# Exploring a minibinder interface, change by change

The target was a bacterial DUF5615 domain-containing protein.

Target sequence: MRIKLDENLGARGAVILRAGGCDVATVVEEDVCSASDEALIAVCRAEGRTLVSLDKDFTSILRFPPARYTGIVVLRLREPVRLEAIENALHRFLAASTATNLAGKLWIIDAHRIREFEGPESQ

Starting binder: QRLSPAEALEQLLLYADNWREWDRRRGRGPERRERWRRRREEAFERRIRRGRREFTMDDALDILDEVDDELEAELAAQ

Predicted starting complex, target first:
């Protein structure tokens, strides 16, 4: 799976995902750290990469209709965010995504569940 | 990022309307989706009655979690 990893998940997130067989591009490596949320997700779409992020603004179906993008994954972790929680969420993402195409989908991953959204289907 | 009450409610309803019906882990039907939609509206209305007039995406997600946790607890009690 081809992934764009948001800066907040850091180098450890990249290591975990690459060990799981993902092709990971990070925001830092591509020098897009200061980009707006709209600019970042547009880059993900242009590159055909699923976005993986801690930023809850990407869960907004109003701003980011999942049908328009190449996959949106938000790790919703309780503050204070601990490295173990990040690692656990990424391992759960890897286990759940092996048989799934994320294009047009939004996943919200927390400690207890993965929620999947599509659409709006009218556009 | 702040949401008006109308925006927060619209976001909650979009979650209800765009949630995959066939969650492979739990199986779902139209009746269950409507029950969960009503519970989200009720949780939102409780916050309005207590005086909330501004929301964030985190607040909208907290409402989603509250309802899911309540319904899961109800199912576990059966």
């Amino acid at each position: 799976m081809r992934i764009k990893l948001d800066e907040n998940l850091g180098a450890r997130g990249a290591v975990i995902l690459r060990a799981g067989g993902c092709d990971v591009a990070t925001v830092v490596e591509e020098d897009v750290c200061s980009a707006s949320d709209e600019a970042l997700i547009a880059v993900c779409r242009a590159e055909g990469r699923t976005l993986v992020s801690l930023d809850k603004d990407f869960t907004s179906i109003l701003r980011f209709p999942p049908a328009r993008y190449t996959g949106i994954v938000v790790l919703r972790l309780r503050e204070p965010v601990r490295l173990e929680a990040i690692e656990n969420a990424l391992h759960r993402f890897l286990a759940a995504s092996t048989a799934t195409n994320l294009a047009g989908k939004l996943w919200i991953i927390d400690a207890h569940r993965i929620r999947e959204f599509e659409g709006p289907e009218s556009q | 990022q702040r949401l008006s009450p109308a925006e927060a409610l619209e976001q909650l309803l979009l979650y209800a309307d765009n949630w995959r019906e066939w969650d492979r882990r739990r199986g779902r039907g139209p009746e269950r989706r409507e029950r969960w939609r009503r519970r989200r509206e009720e949780a939102f209305e409780r916050r309005i009655r207590r005086g909330r007039r501004e929301f964030t995406m985190d607040d909208a997600l907290d409402i989603l979690d509250e309802v899911d946790d309540e319904l899961e607890a109800e199912l576990a009690a059966q």

All structures and binding outcomes were predicted by computer, not measured in the lab.

## Trial 1: p.Leu61Asn

Leu61, in binder helix 4, rested against target Thr59 and Arg76. Asparagine was predicted to be severely damaging and was dropped. The binder could no longer be placed reliably, but a polar amide plausibly made a poor substitute for leucine's nonpolar surface.

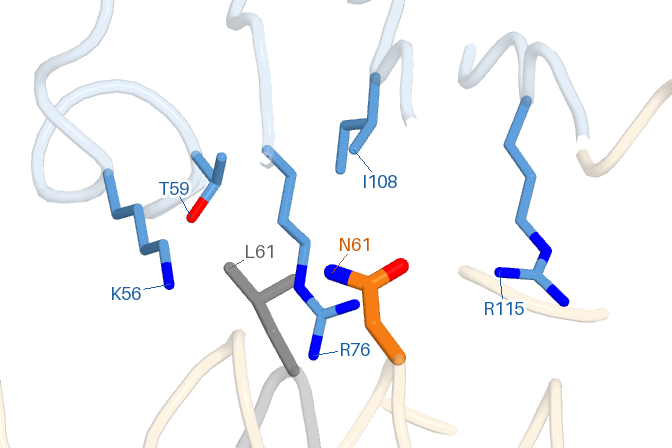
The p.Leu61Asn change, old side chain gray and new orange, with target residues including Thr59 and Arg76 in blue. Each close-up shows one of several predicted models, with close polar atoms joined by dashes; only those that persist from model to model count as bonds in the text.

## Trial 2: p.Glu72Trp

Further along helix 4, Glu72 formed a salt bridge with target Arg113. Tryptophan was predicted to be tolerated, with no real change, and the parent sequence stayed. The ring only grazed that arginine, suggesting the bridge was dispensable.

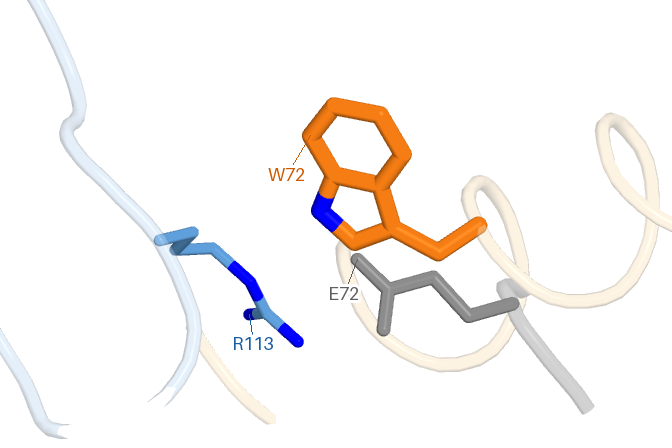
The p.Glu72Trp change beside target Arg113.

## Trial 3: p.Arg20Thr

Binder loop residue Arg20 formed salt bridges with target Glu116 and Glu118 and paired backbones with the former, but lay near the target's positive Lys105. Threonine was predicted to be advantageous and entered the parent sequence.

Thr20 kept the pairing and added hydrogen bonds to target Glu116's backbone and side chain. Binder Glu21 also paired with that glutamate, while binder Tyr15 and Trp22 reached target Ile108 and Arg113, respectively. Close hydrogen bonding and less charge repulsion may have outweighed the lost bridges.

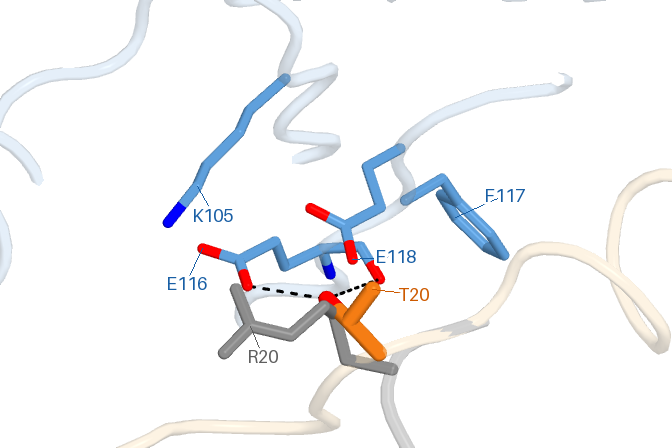
The p.Arg20Thr change with target Lys105, Glu116 and Glu118.

## Trial 4: p.Asp69Tyr

Asp69, in helix 4, paired its charge with target Arg113. The prediction was neutral: tyrosine was tolerated but not retained. It found no lasting partner, so this bridge also seemed expendable.

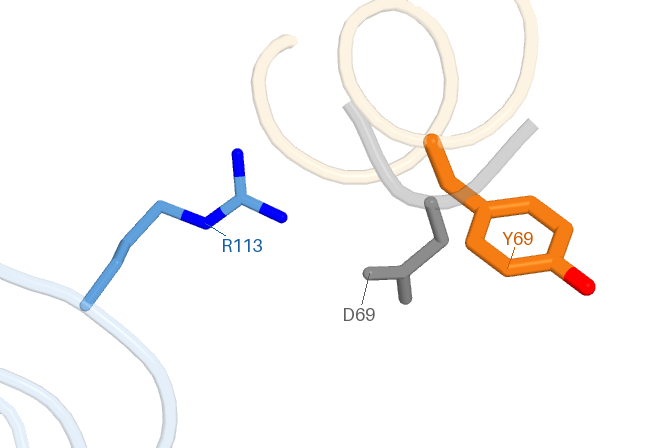
The p.Asp69Tyr change near target Arg113.

## Trial 5: p.Glu10Val

In binder helix 1, Glu10 leaned against target Leu62. Valine was predicted to be tolerated without benefit, leaving the parent sequence unchanged. The shorter side chain only brushed that leucine, implying that close contact here was optional.

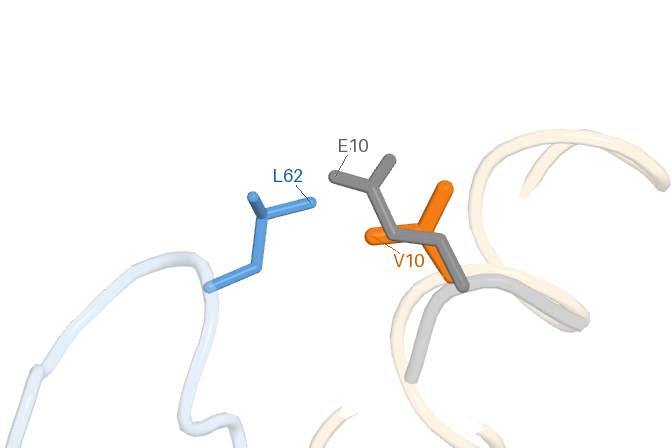
The p.Glu10Val change beside target Leu62.

## Trial 6: p.Arg26Trp

Arg26, in binder helix 2, had no persistent contact with the target. Tryptophan was predicted to be advantageous and was carried forward.

Trp26 made no stable contact either. Binder Gln11 gained packing with target Ile61, and binder Thr20 with target Phe117, while other contacts disappeared, including binder Glu21's backbone pairing. The benefit may have been indirect, as the contacts offered no clear explanation.

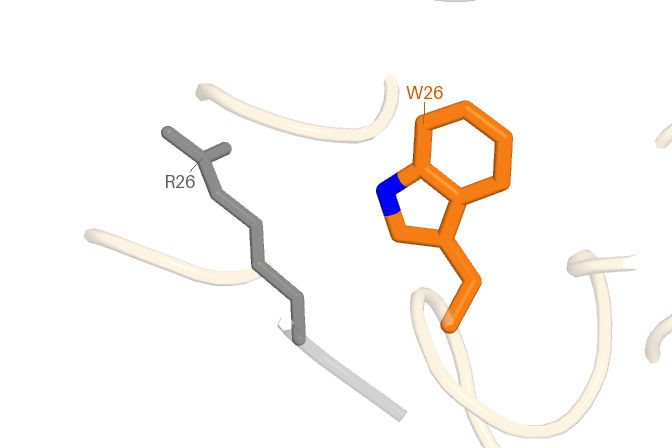
The p.Arg26Trp change, with the old binder overlaid on the new pose and no target residue near enough to draw.

## Trial 7: p.Gln11Met + p.Leu14Ala

In helix 1, Gln11 hydrogen-bonded to the backbone of target Thr59, Ile61 and Leu62, and binder Leu14 touched the latter two. Predicted to be damaging, the pair was discarded.

Met11 lay against target Ser60 and Leu62 without those bonds, while Ala14 kept its partners with a smaller side chain. Binder Tyr15 also lost a hydrogen bond to target Thr59. Either change could have been responsible.

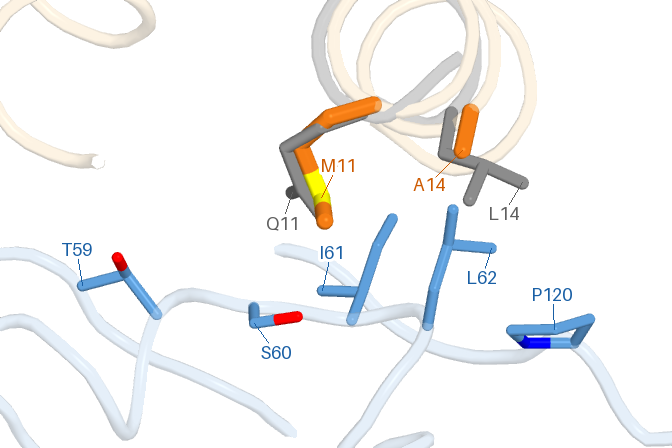
The p.Gln11Met + p.Leu14Ala changes with target Thr59 through Leu62.

## Trial 8: p.Leu61Asn

Binder Leu61 still touched target Thr59 and Arg76 when asparagine was tried in the updated parent sequence. The change was predicted to be damaging and was not kept. Asn61 retained only the arginine contact, and binder Gln11 lost its bond to target Thr59's backbone, again suggesting a need for leucine's nonpolar bulk.

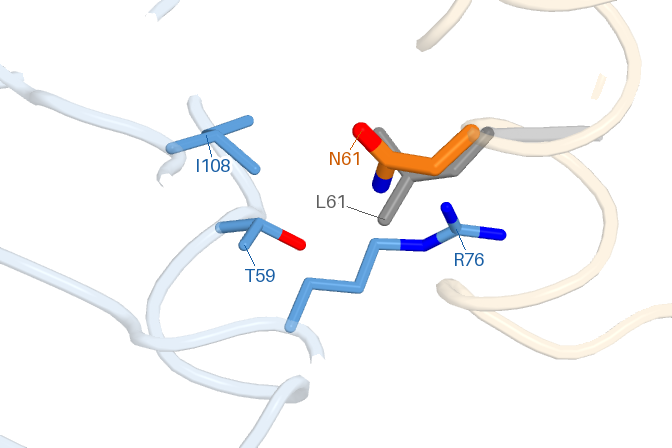
The p.Leu61Asn change among target Thr59, Arg76 and Ile108.

## Trial 9: p.Gln11Glu + p.Ala43Val

Binder Gln11 bonded to the backbone of target Thr59, Ile61 and Leu62, whereas Ala43, in binder helix 3, had no regular target partner. Together the changes were predicted to be advantageous, and both joined the parent sequence.

Glu11 kept the backbone bonds to target Ile61 and Leu62 and gained a hydrogen bond to target Ser60. Binder Gln1 reached target Arg63, while binder Val43 stayed off the interface. A carboxylate may suit this loop's backbone NH groups and serine hydroxyl, but neither change was tested alone.

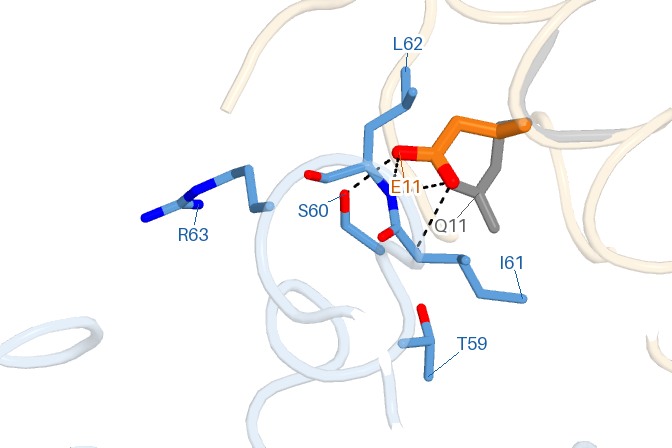
The p.Gln11Glu change with target Thr59 through Arg63.

## Trial 10: p.Leu64Ala

Leu64, in helix 4, lay against target Arg115. Trimming it to alanine was predicted to be damaging, so leucine stayed. Ala64 lost the contact, probably because a methyl group could not reach the arginine's hydrocarbon stem.

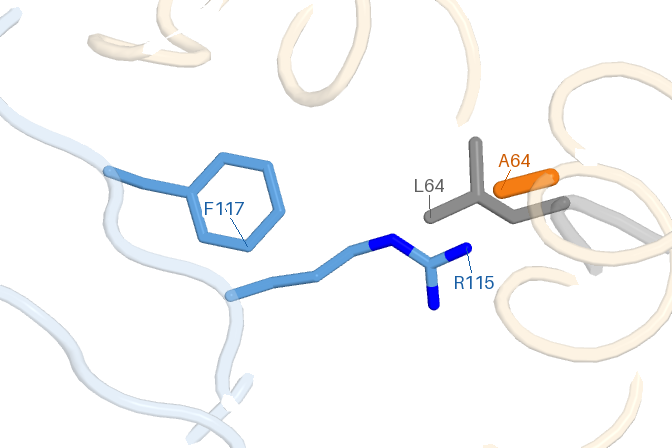
The p.Leu64Ala change near target Arg115 and Phe117.

## Trial 11: p.Asn18Tyr

Asn18, at the end of helix 1, paired backbones with target Glu118 and touched target Gly119. Tyrosine was rejected, with a strongly damaging predicted effect.

Tyr18 touched target Phe117 through Pro120, but its backbone bond vanished, as did binder Thr20's hydrogen bonds to target Glu116. The bulky ring seemed to disrupt the alignment of the two chains.

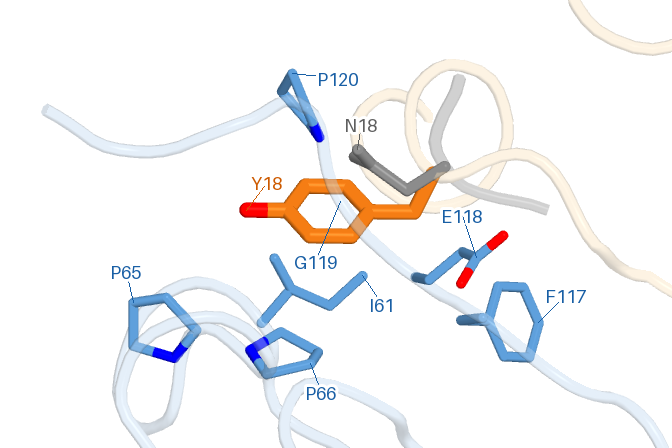
The p.Asn18Tyr change with target Phe117 through Pro120.

## Trial 12: p.Tyr15Phe

In helix 1, Tyr15 nestled among target Thr59, Ile61, Ile108 and Phe117, hydrogen-bonding to the threonine's backbone and side chain. Removing its hydroxyl was predicted to be severely damaging, and tyrosine remained. Phe15 kept the same packing partners but neither bond, pointing to the hydroxyl as an anchor within a largely nonpolar patch.

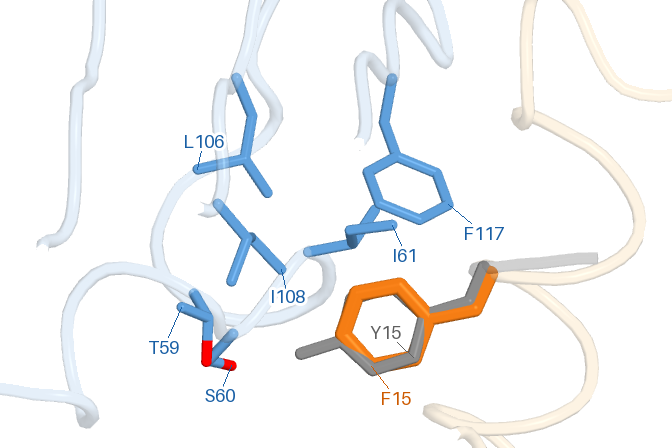
The p.Tyr15Phe change among target Thr59, Ile61, Ile108 and Phe117.

## Trial 13: p.Asn18Tyr + p.Ala60Val

Binder Asn18 held the backbone of target Glu118, while Ala60, in binder helix 4, had no consistent target contact. The combination was predicted to be damaging and was set aside.

Tyr18 moved against target Arg115 and Phe117, and binder Val60 found no partner. Backbone pairing was lost at binder positions 18 and 20, a likely cause, though valine's role was unclear.

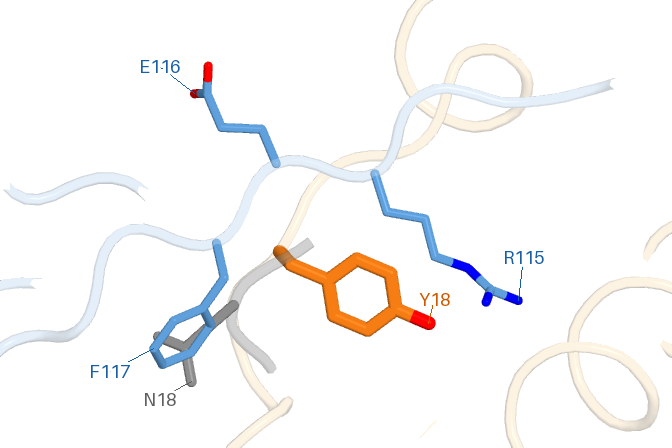
The p.Asn18Tyr change near target Arg115 through Phe117, with the old binder overlaid on the new pose.

## Trial 14: p.Asn18Tyr + p.Glu21Asp

Binder Asn18 touched target Glu118 and Gly119, while binder loop residue Glu21 now had no lasting partner. This pair was predicted to be strongly damaging and was dropped.

Tyr18 contacted only target Phe117, and binder Asp21 skimmed target Ile114. Binder Tyr15 and Thr20 both lost hydrogen bonding, consistent with tyrosine again displacing this segment.

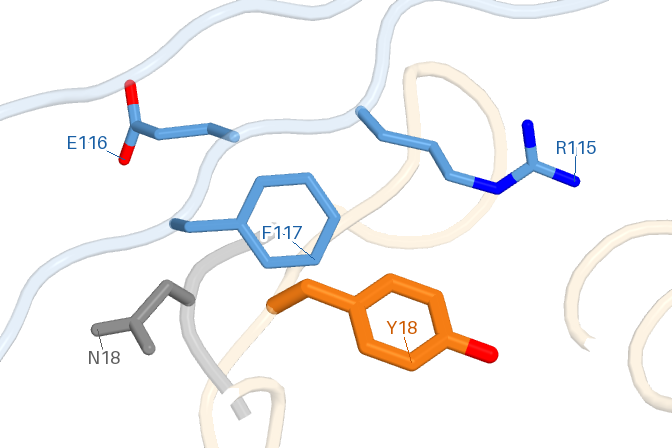
The p.Asn18Tyr change beside target Arg115 through Phe117, with the old binder superimposed.

## Trial 15: p.Arg24Lys

Arg24, in binder helix 2, made no sustained target contact. Lysine was predicted to be damaging and was not adopted. It preserved the charge and likewise had no partner, so the contacts left this result unexplained.

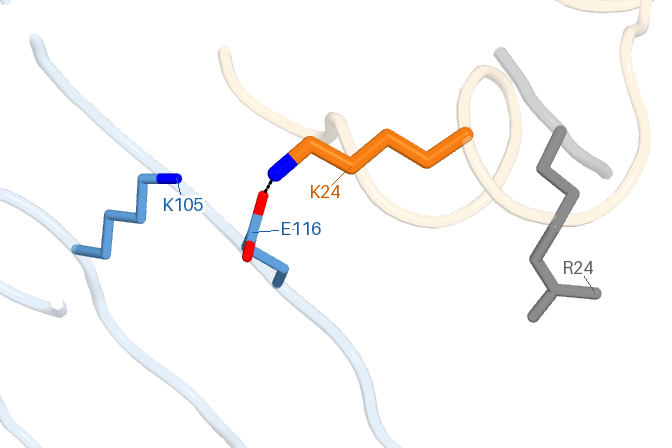
The p.Arg24Lys change with target Lys105 and Glu116, the old binder superimposed.

## Trial 16: p.Glu10Leu

Binder Glu10 rested on target Leu62. Leucine was predicted to be severely damaging, so glutamate stayed.

Leu10 kept that contact, while binder Thr20 and Met57 lost packing with target Phe117 and Lys56, respectively. Because valine had been tolerated in an earlier parent sequence, charge loss alone seemed insufficient, and the size of the penalty remained unexplained.

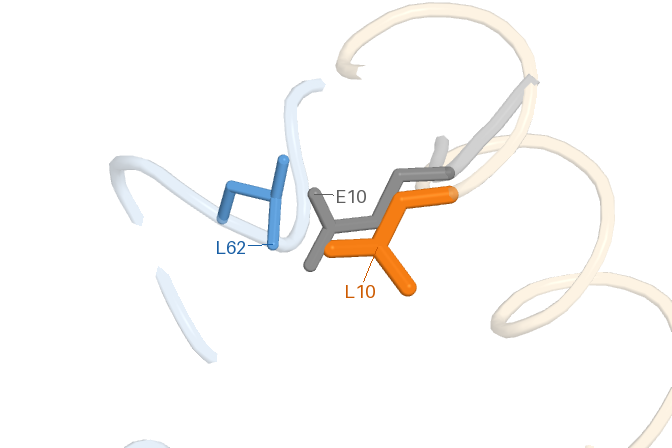
The p.Glu10Leu change beside target Leu62.

## Trial 17: p.Trp22Val

Trp22, in binder helix 2, had no stable target contact in this parent sequence. Predicted to be strongly damaging, valine was discarded.

Val22 met target Trp107, Ile114 and Glu116, yet binder Asn18, Thr20 and Met57 each lost some packing. The large tryptophan may have supported the binder's shape or orientation.

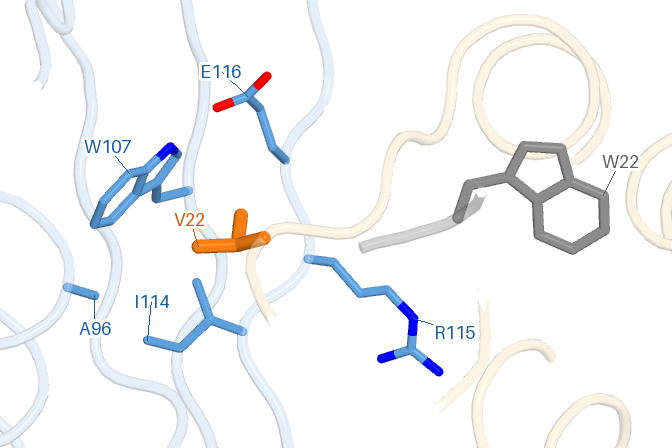
The p.Trp22Val change near target Trp107, Ile114 and Glu116, with the old binder superimposed.

## Trial 18: p.Tyr15Phe + p.Trp22Val

Binder Tyr15 hydrogen-bonded to target Thr59, while binder Trp22 lacked a regular partner. Changing both was predicted to be severely damaging, and the parent sequence stood.

Phe15 touched target Ile61, Leu106 and Ile108 but lost the threonine bonds. Binder Val22 touched target Trp107 and paired backbones with target Ile114, while binder Thr20 lost a bond to target Glu116. The new contacts apparently could not rescue two individually unfavorable changes.

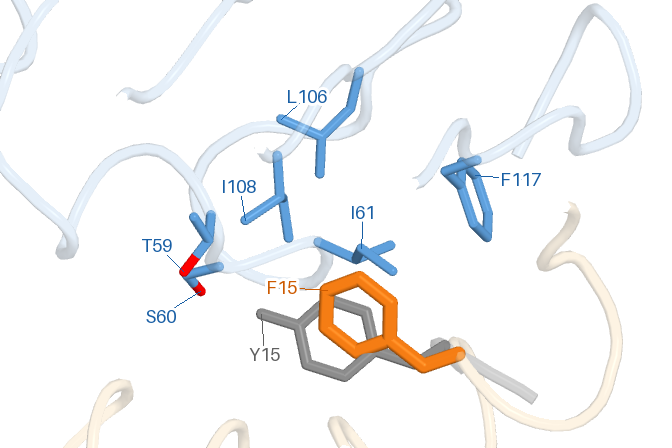
The p.Tyr15Phe change among target Thr59, Ile61, Leu106 and Ile108.

## The resulting design

The best design came from trial 9 and carried p.Gln11Glu + p.Arg20Thr + p.Arg26Trp + p.Ala43Val. Together these were predicted to be strongly advantageous over the start, with a confidently modelled interface.

Final binder: QRLSPAEALEELLLYADNWTEWDRRWGRGPERRERWRRRREEVFERRIRRGRREFTMDDALDILDEVDDELEAELAAQ

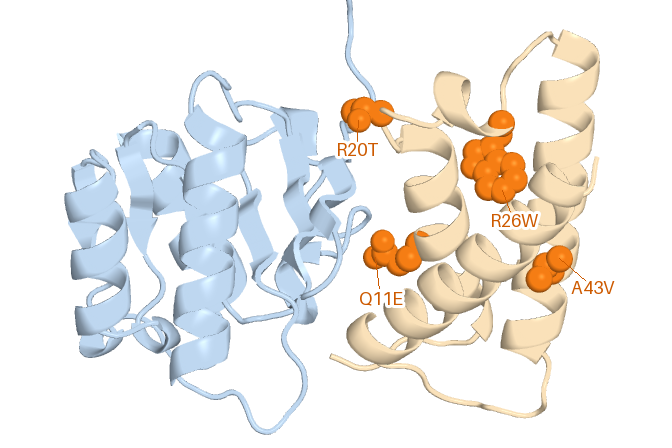
The final complex, target pale blue and binder pale orange, with changed side chains as orange spheres.

## What this target wanted from a binder

In binder helix 1, the predictions favored tyrosine at 15, with its hydroxyl bonded to target Thr59. They also favored a hydrogen-bonding side chain at binder position 11 and leucine at 14, facing the target's Ser60 to Leu62 loop, although both were tested only in paired changes. Compact polar binder residues, Asn18 and Thr20, suited backbone pairing with target Glu118 and Glu116.

In binder helix 4, the predictions favored nonpolar Leu61 and Leu64. Binder Asp58, Asp62, Asp65 and Asp68 complemented target Lys56, Arg76, Arg113 and Arg115 but were never varied, whereas the charges at binder positions 69 and 72 were individually dispensable.

The predictions disfavored removing binder Tyr15's hydroxyl, placing a bulky ring at 18 or leucine at 10, making 61 polar, and shrinking 64. They also favored keeping binder Trp22, Arg24 and Trp26, which appeared to matter even without lasting target contacts.